# Tuning an antibody Fv against a fish pyrin domain

The target was a pyrin domain-containing protein from Cyprinoidei, the carps and their relatives, and its sequence may represent just one domain. The site was a mostly helical surface where charged residues surround aromatic and aliphatic ones.

Target sequence: MAFVSEHLLAALDDLDTDKLKRFKWHLKNHYCVSSAALEKADAPDTVDLMRKRFGPEEAVKIMVEILRKMNQNHVAEQLEDKHKQGQAECSTTDPAPDGAESKPIEGKLSVQRNTNII

Starting antibody Fv: VH: EVQLVESGGGVVQPGRSLRLSCAASGFTFSKYQMHWVRQAPGKGLEWVAVISKKGNLKYYADSVKGRFTISRDNSKSTLYLQMNNLRAEDTAVYYCARRLIDYEGDYIILGDPLAYWGQGTLVTVSS VL: QSVLTQPPSVSAAPGQKVTISCSGSSSNIGSSYVSWYQQLPGTAPKLLIYDDDERASGIPDRFSGSKSGTSATLGITGLQTGDEADYYCGTEDESTRSKVFGGGTKLTVL

Folding the sequences together gives this model.
């Protein structure tokens, strides 16, 4: 089973200190991750912040986007490839094609209704 | 100031269709993903649907999949909900809601708070 | 039943403190930020708390949020009669890729 957090961490571990600082700058200024939490965050902390903020699938897409803006295209490609390989063994998650009206939510069976007890 | 104004509610028979609108003002509508949330009379909040800021991604609650379609017209700053094959359990006040902050890119972030809500429009489905 | 469990009602006297719990699972509260909403009678919901413990703009510091594991808590101190409302927790559920709310808690100030 592929763990999204492990793939995200591997990508950030390929960045040196200056590049990680620039990556966090993008998160702060373009993706609205808390400035205070990011100032102290190392690579694992940054992964945890992204997972919690965006969820696993969007965290991968956002990291790839930032890495490409930073011209870290090799790291971005490796992250994409690892993520696709992990999904191919368990199930197919649509690589979110733009313009498609989303019909399938992979593995999603139902949404619990909120019930008013009052 | 941010304003969201829903319209298009009313009384309809089961099996019929209704289209809701939400007119947005006081912010750049095209920068924000938008949601529909409903509340049956005397009941709690139920999330219905979300649409990404460019309109390319849409997610629905299981209770409405295949019957409801969320859409938007960014040139008119308007969010829509097309409701087909209405059932008695669809009776509710329908709110449009905007997330707190924008993000770069055309994503859906479900964990973000719903910071701005309209006053709601009542849909009643009864024979 | 709702995915997130809240007590149906709580009450306390003016000036006192209450807490409202919201219980979920690792696929929602345990992995995602929690928000809290106040709904005054006959009005739309209003955001109180986001990101587990951050107050929305204009919300007084007598409202607070916290989270431990798969449970979140809204705290209200210095209760006022104007705090009588329904309160909802909300978050993402990763397993269903949906937004979920608690069933709501009616606060009565006696």
């Amino acid at each position: 089973m592929a763990f999204v957090s492990e793939h995200l961490l591997a990508a950030l571990d390929d960045l040196d200190t200056d590049k990680l600082k620039r990556f966090k700058w993008h998160l702060k200024n373009h993706y609205c991750v808390s400035s205070a939490a990011l100032e102290k965050a190392d690579a694992p902390d940054t992964v945890d912040l992204m997972r919690k903020r965006f969820g696993p699938e969007e965290a991968v897409k956002i990291m790839v986007e930032i890495l490409r803006k930073m011209n870290q295209n090799h790291v971005a490609e490796q992250l994409e490839d690892k993520h696709k390989q992990g999904q191919a063994e368990c199930s197919t998650t649509d690589p979110a094609p733009d313009g498609a009206e989303s019909k399938p939510i992979e593995g999603k069976l139902s949404v619990q209704r909120n019930t008013n007890i009052i | 100031e941010v304003q969201l104004v829903e319209s298009g509610g009313g009384v309809v028979q089961p099996g019929r269709s209704l289209r809701l609108s939400c007119a947005a003002s006081g912010f750049t509508f095209s920068k924000y993903q938008m949601h529909w949330v409903r509340q049956a009379p005397g009941k709690g909040l139920e999330w219905v649907a979300v649409i990404s800021k460019k309109g390319n991604l849409k997610y629905y609650a299981d209770s409405v999949k295949g019957r409801f379609t969320i859409s938007r017209d960014n040139s008119k700053s308007t969010l829509y909900l097309q409701m087909n094959n209405l059932r008695a359990e669809d009776t509710a006040v329908y709110y449009c809601a905007r997330r707190l902050i924008d993000y770069e890119g055309d994503y859906i972030i479900l964990g973000d708070p719903l910071a701005y809500w309209g006053q709601g429009t009542l849909v009643t489905v009864s024979s | 039943q709702s995915v997130l469990t809240q007590p149906p009602s709580v009450s306390a006297a003016p000036g006192q403190k209450v807490t409202i719990s919201c219980s979920g699972s690792s696929s929602n509260i345990g992995s995602s930020y929690v928000s809290w909403y106040q709904q005054l009678p006959g009005t739309a919901p209003k955001l109180l708390i986001y990101d587990d413990d951050e107050r929305a703009s204009g919300i007084p510091d007598r409202f607070s949020g916290s989270k431990s594991g798969t449970s979140a808590t809204l705290g209200i101190t210095g209760l006022q009669t104007g705090d009588e409302a329904d309160y909802y927790c909300g978050t993402e559920d990763e397993s269903t890729r949906s937004k979920v709310f608690g069933g709501g808690t009616k606060l009565t100030v006696l």

Binder residues are marked HC (heavy chain) or LC (light chain) and numbered sequentially along each chain. Unmarked residues belong to the target. All structures and binding effects came from evaluating computer models, and none was measured.

At the start, HC CDR-H3 reached across His30 to Cys32, Phe54 and the helix bearing Glu58, Ile62 and Glu65, while the LC met Arg51 to Pro56. Each variant was built from, and compared with, the best design so far, called the baseline.

## 1. HC Ile101Gln and Tyr103Ile

These CDR-H3 mutations were predicted to be highly beneficial. HC Gln101 kept the isoleucine's contact with Cys32. HC Tyr103 had rested against Tyr31 and Phe54, whereas the smaller isoleucine met Tyr31 and Cys32. A compact hydrophobic group may have let the loop settle better, though neither mutation was tested alone. The pair entered the baseline.

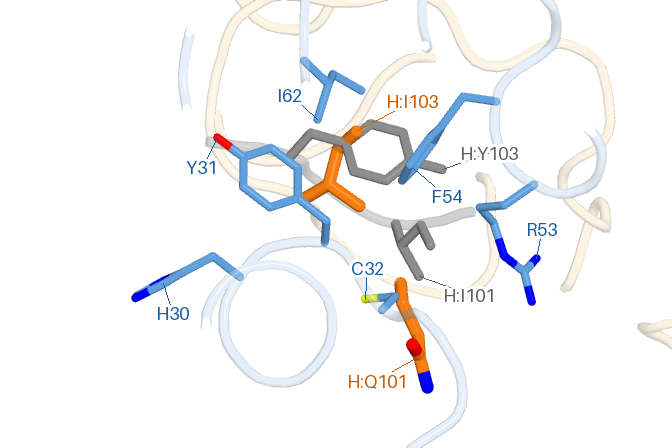
HC Ile101Gln and Tyr103Ile near Tyr31, Cys32 and Phe54, with old side chains gray, new ones orange and target residues blue. Each close-up shows one of several predicted models, with close polar atoms joined by dashes; some don't hold up in repeat predictions, and the text doesn't count them.

## 2. HC Ile109Ala

Predicted affinity was lower with alanine at this CDR-H3 position. Isoleucine had touched both Phe54 and Glu58, but alanine reached only Phe54. The Fv shifted, gaining backbone hydrogen bonds elsewhere in the loop but losing the salt bridge from LC Asp52 to Lys52. The larger side chain probably filled the space better, and it was kept.

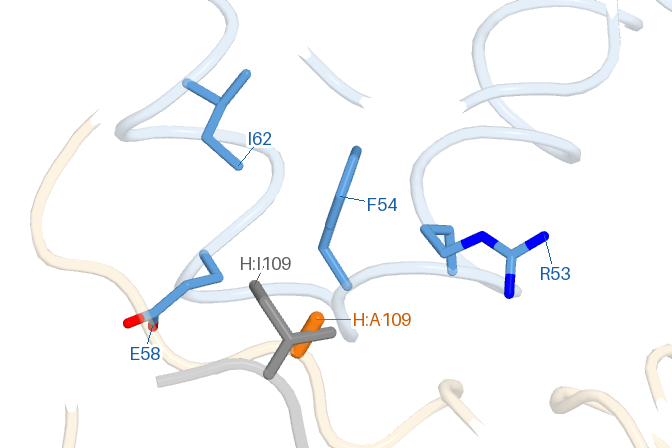
HC Ile109Ala beside Phe54 and Glu58.

## 3. HC Tyr59Leu, LC Ser95Gln and LC Ser98Gly

This variant was predicted to bind much worse and was dropped. HC Tyr59 in CDR-H2 had touched Asn116, while the CDR-L3 serines had no stable partners. The new complex could not be modelled reliably, leaving the cause unclear.

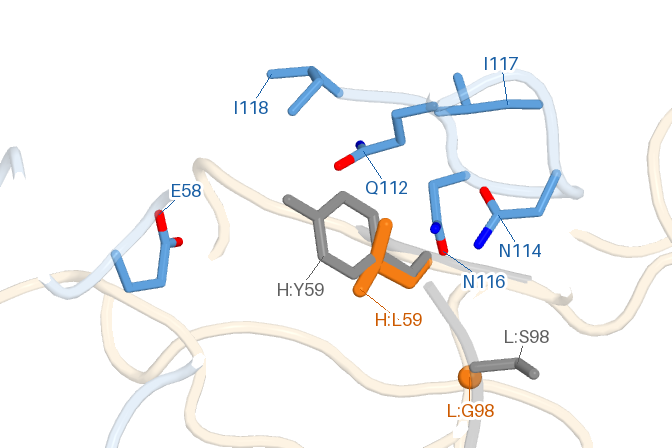
HC Tyr59Leu and LC Ser98Gly, overlaid on the earlier pose, with Glu58, Asn114 and Asn116.

## 4. HC Glu104Asp

Shortening this CDR-H3 acid was predicted to be neutral. Aspartate preserved the hydrogen bonds to His30, the contact with Tyr31 and the salt bridge to Lys69. It also avoided glutamate's close approach to the like-charged Glu65, although LC Arg97 lost touch with Glu57. Either acid seemed adequate, and glutamate stayed.

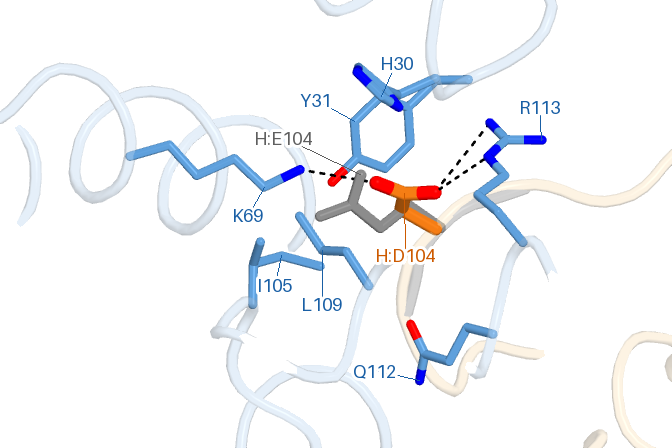
HC Glu104Asp near His30, Tyr31 and Lys69, with the old binder overlaid on the new pose.

## 5. LC Glu94Asp

The same shortening in CDR-L3 was predicted to be very harmful. Glutamate had formed a salt bridge with Arg51 and lain against Pro56. Aspartate only grazed them, and HC Tyr107 lost its packing against Glu65 as the Fv moved. Since the charge was unchanged, reach probably mattered. The mutation was rejected.

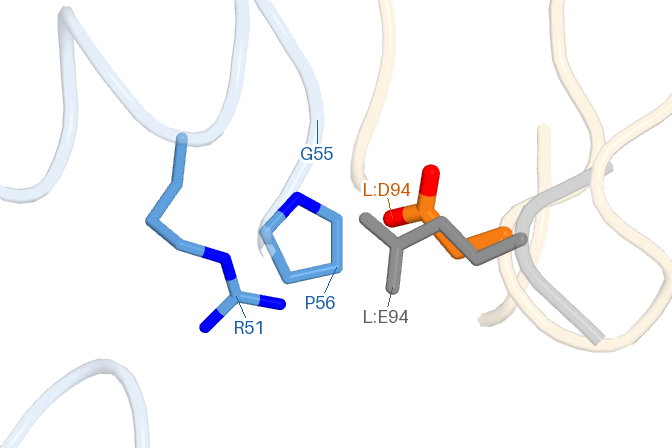
LC Glu94Asp with Arg51, Gly55 and Pro56.

## 6. LC Arg97Tyr

With tyrosine at this CDR-L3 position, predicted affinity was far lower. Arginine had contacted Glu57, so removing a positive charge near an acidic stretch may have been costly. No dependable structure emerged to check that idea, and arginine remained.

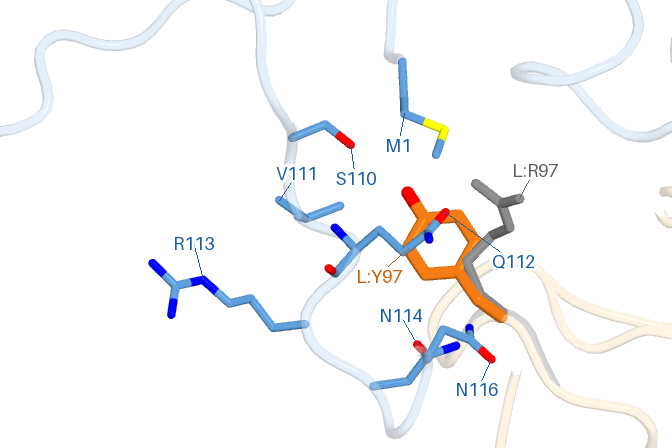
LC Arg97Tyr, overlaid on the earlier pose, with Met1, Gln112 and Arg113.

## 7. HC Tyr59Phe, Glu104Thr and Asp112Tyr

Together these mutations were predicted to be strongly deleterious. None of the new residues held a lasting contact. HC Tyr59's contact with Asn116 disappeared, as did HC Glu104's links to His30, Tyr31 and Lys69 and HC Asp112's salt bridge to Arg53. Removing acids that faced basic residues plausibly dislodged CDR-H3, but the effects could not be separated. The baseline stood.

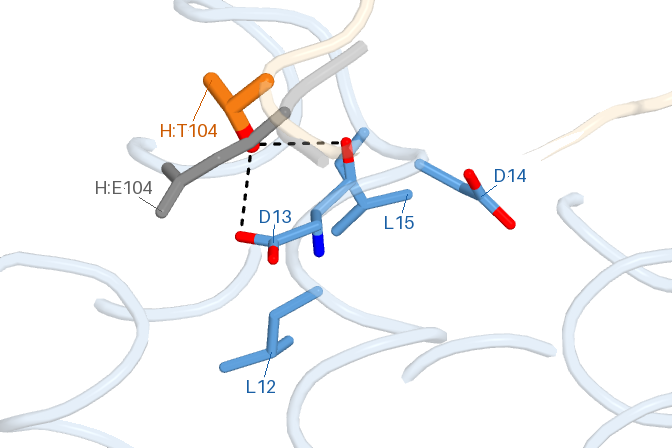
HC Glu104Thr with Leu12 to Leu15, with the old binder overlaid on the new pose.

## 8. LC Glu92Arg

This charge reversal in CDR-L3 was predicted to be helpful. Glutamate had only brushed Phe54 and Gly55, whereas arginine hydrogen-bonded to the backbone of Arg51 and Lys52. Its long side chain can donate hydrogen bonds to carbonyl oxygens, which may explain the gain even beside basic residues. The variant became the baseline.

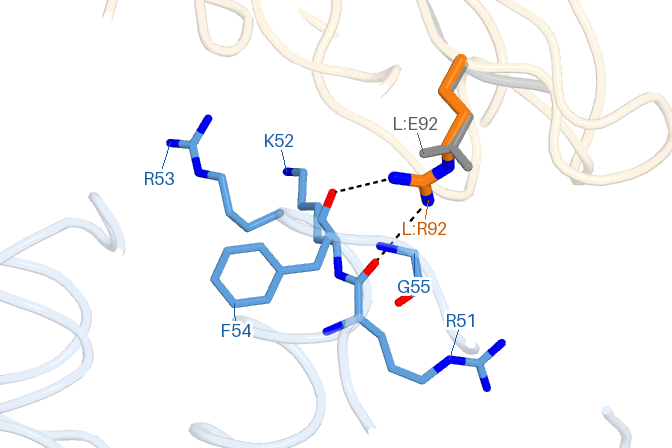
LC Glu92Arg beside the stretch from Arg51 to Gly55.

## 9. HC Glu104Asp

On the updated baseline, this mutation was predicted to be harmless but no improvement. Aspartate again kept the interactions with His30, Tyr31 and Lys69 while staying clear of Glu65, suggesting that the nearby like charge cost little. Glutamate was retained.

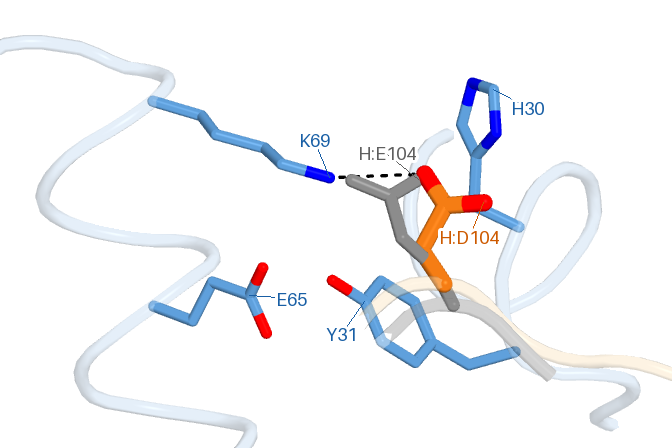
HC Glu104Asp among His30, Tyr31, Glu65 and Lys69.

## 10. HC Lys58Phe, HC Glu104Thr and LC Tyr33Glu

The combination was predicted to bind far worse and was discarded. HC Lys58 in CDR-H2 had no regular partner, but HC Glu104 had engaged His30 and Lys69, and LC Tyr33 in CDR-L1 had lain against Lys52 and Arg53. Disturbing both sides of the interface may have been too much, though the variant's placement was too uncertain to tell.

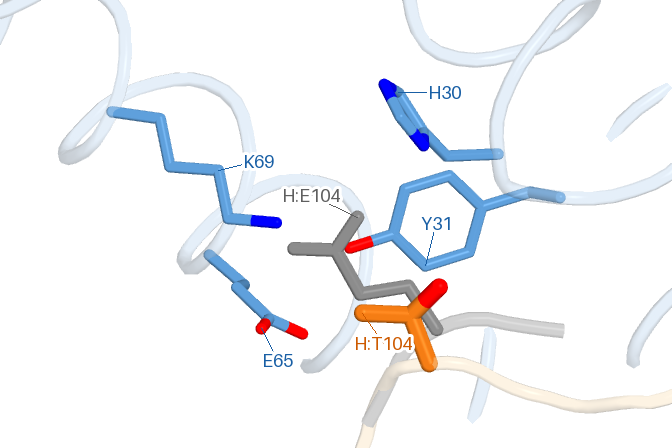
HC Glu104Thr, overlaid on the earlier pose, with His30, Tyr31 and Lys69.

## 11. HC Leu57Ala, HC Gly105Tyr and LC Arg97His

Predicted affinity was much lower for this set. HC position 57 made no persistent contact either way. HC Gly105 had skimmed Glu65, and its replacement lay against Tyr31 and Glu65, while HC Glu104 lost contact with Tyr31. LC Arg97 had by now formed a salt bridge with Glu58, but histidine merely touched Glu57. Crowding in CDR-H3 or the lost charge could have been responsible. Nothing was carried forward.

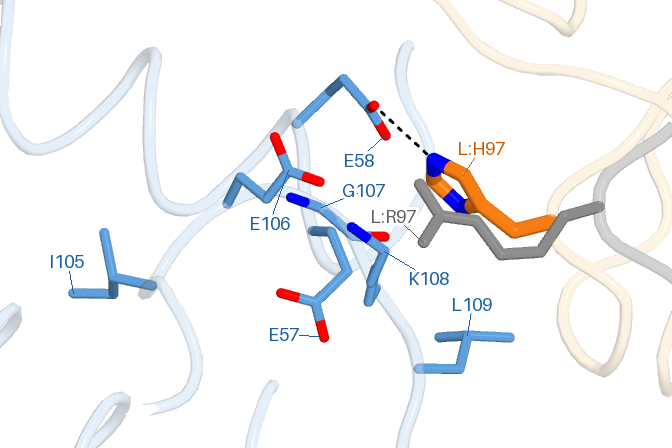
LC Arg97His near Glu57 and Glu58.

## 12. HC Lys58Arg and Tyr107Asp

This pair was predicted to be deleterious. Neither residue at HC position 58 engaged the target consistently. In CDR-H3, HC Tyr107 had covered Lys61, Ile62 and Glu65 and hydrogen-bonded to the last. Aspartate kept only the Lys61 contact and brought negative charge near Glu65, making it the likelier cause. The baseline was unchanged.

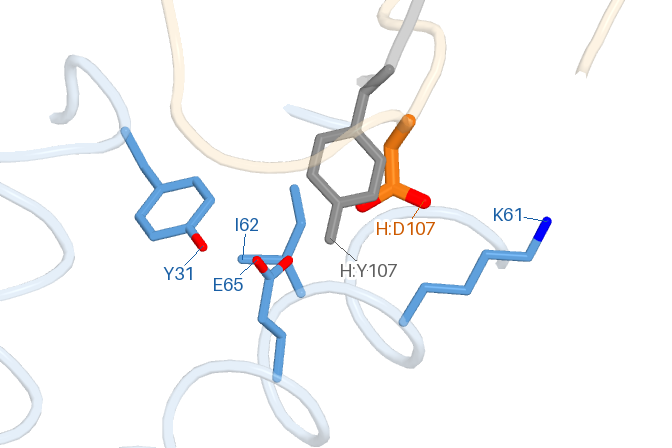
HC Tyr107Asp facing Lys61, Ile62 and Glu65.

## 13. HC Tyr107His, LC Ser32Tyr and LC Ser95Ala

This variant was predicted to bind better. HC His107 gave up tyrosine's Lys61 contact but stayed against Ile62 and hydrogen-bonded to both Glu58 and Glu65. In CDR-L1, LC Tyr32 rested against Lys52, which serine had hardly reached. LC position 95 still had no stable partner. The new contacts may have outweighed the loss of LC Arg92's hydrogen bonds to the target backbone, though no single mutation could be credited. All three joined the baseline.

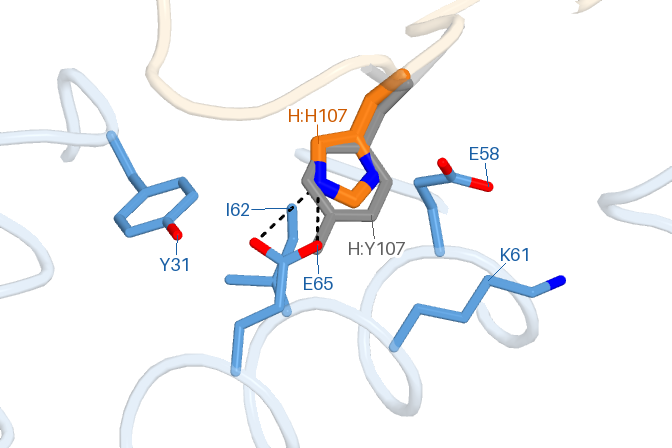
HC Tyr107His with Glu58, Lys61, Ile62 and Glu65.

## 14. HC His107Phe

The exchange was predicted to be neutral. Phenylalanine could not make histidine's hydrogen bonds, but it spread across Glu58, Lys61, Ile62 and Glu65. Broader packing apparently compensated, suggesting that the ring mattered more than its polar atoms. Histidine stayed.

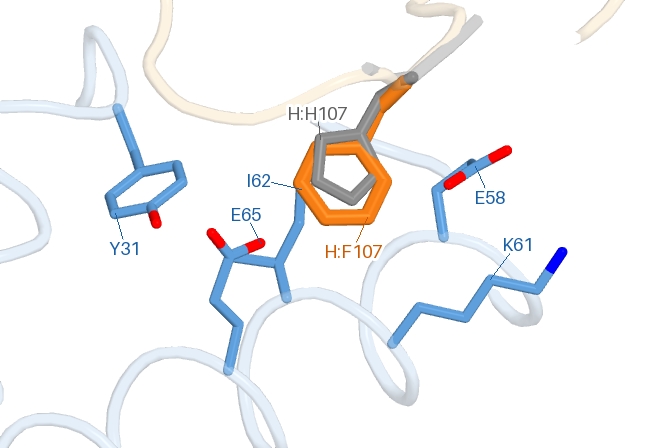
HC His107Phe against Glu58, Lys61, Ile62 and Glu65.

## 15. LC Asp52Tyr and Glu94Phe

These mutations were predicted to be harmful and were not kept. In CDR-L2, LC Asp52's salt bridge to Lys52 became a hydrogen bond from tyrosine. LC Phe94 touched Pro56 just as glutamate had, and the Arg51 salt bridge was already absent from the baseline. Poorer charge pairing with this basic patch was a plausible cause, though neither mutation was isolated.

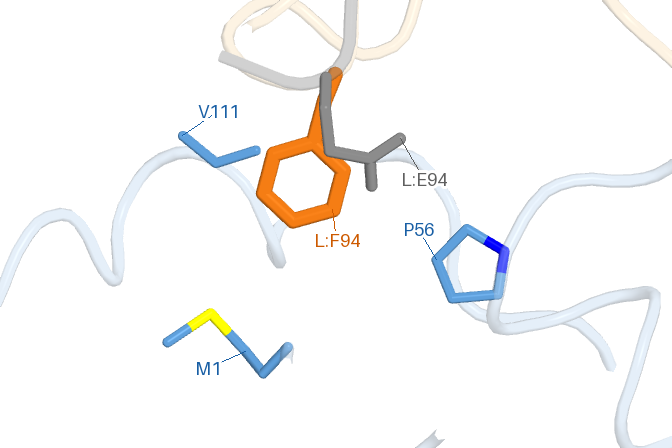
LC Glu94Phe near Met1, Pro56 and Val111.

## What the predictions favored

Variant 13 was the best overall, with a confidently modelled interface and predicted affinity far higher than the starting design's. It carried HC Ile101Gln, Tyr103Ile and Tyr107His, plus LC Ser32Tyr, Glu92Arg and Ser95Ala.

Final Fv: VH: EVQLVESGGGVVQPGRSLRLSCAASGFTFSKYQMHWVRQAPGKGLEWVAVISKKGNLKYYADSVKGRFTISRDNSKSTLYLQMNNLRAEDTAVYYCARRLQDIEGDHIILGDPLAYWGQGTLVTVSS VL: QSVLTQPPSVSAAPGQKVTISCSGSSSNIGSYYVSWYQQLPGTAPKLLIYDDDERASGIPDRFSGSKSGTSATLGITGLQTGDEADYYCGTRDEATRSKVFGGGTKLTVL

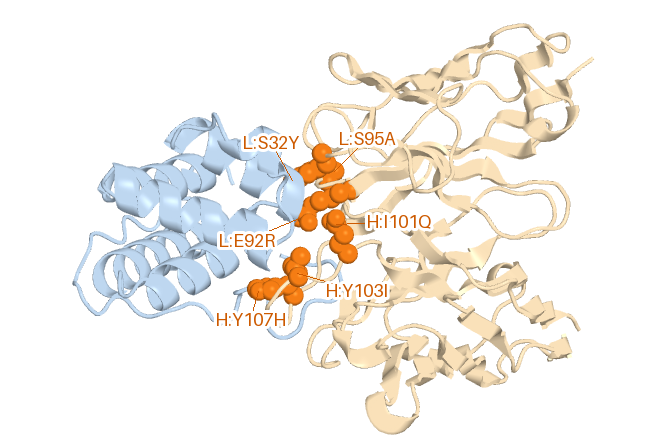
The final complex, with the target pale blue, the binder pale orange and side chains that differ from the start as orange spheres.

CDR-H3 carried much of the interface. The predictions favored HC Gln101 and Ile103 together against Tyr31 and Cys32, an acid of either length at HC 104 for His30 and Lys69, an aromatic ring at HC 107 over Ile62 and its neighboring glutamates, and isoleucine over alanine at HC 109 beside Phe54.

Lys52 and Arg53 were met by acids (HC Asp112, LC Asp51 and LC Asp52) and tyrosines (LC Tyr32 and Tyr33), although these were never tested singly. In CDR-L3, the predictions preferred arginine at LC 92 and 97 and glutamate at LC 94, even though their polar contacts varied between models.

The clearest changes to avoid were shortening HC Ile109 or LC Glu94 and replacing LC Arg97 with tyrosine. Combined mutations also argued, less directly, against an acid at HC 107 and against removing the acids that faced Lys52, Arg53 and Lys69.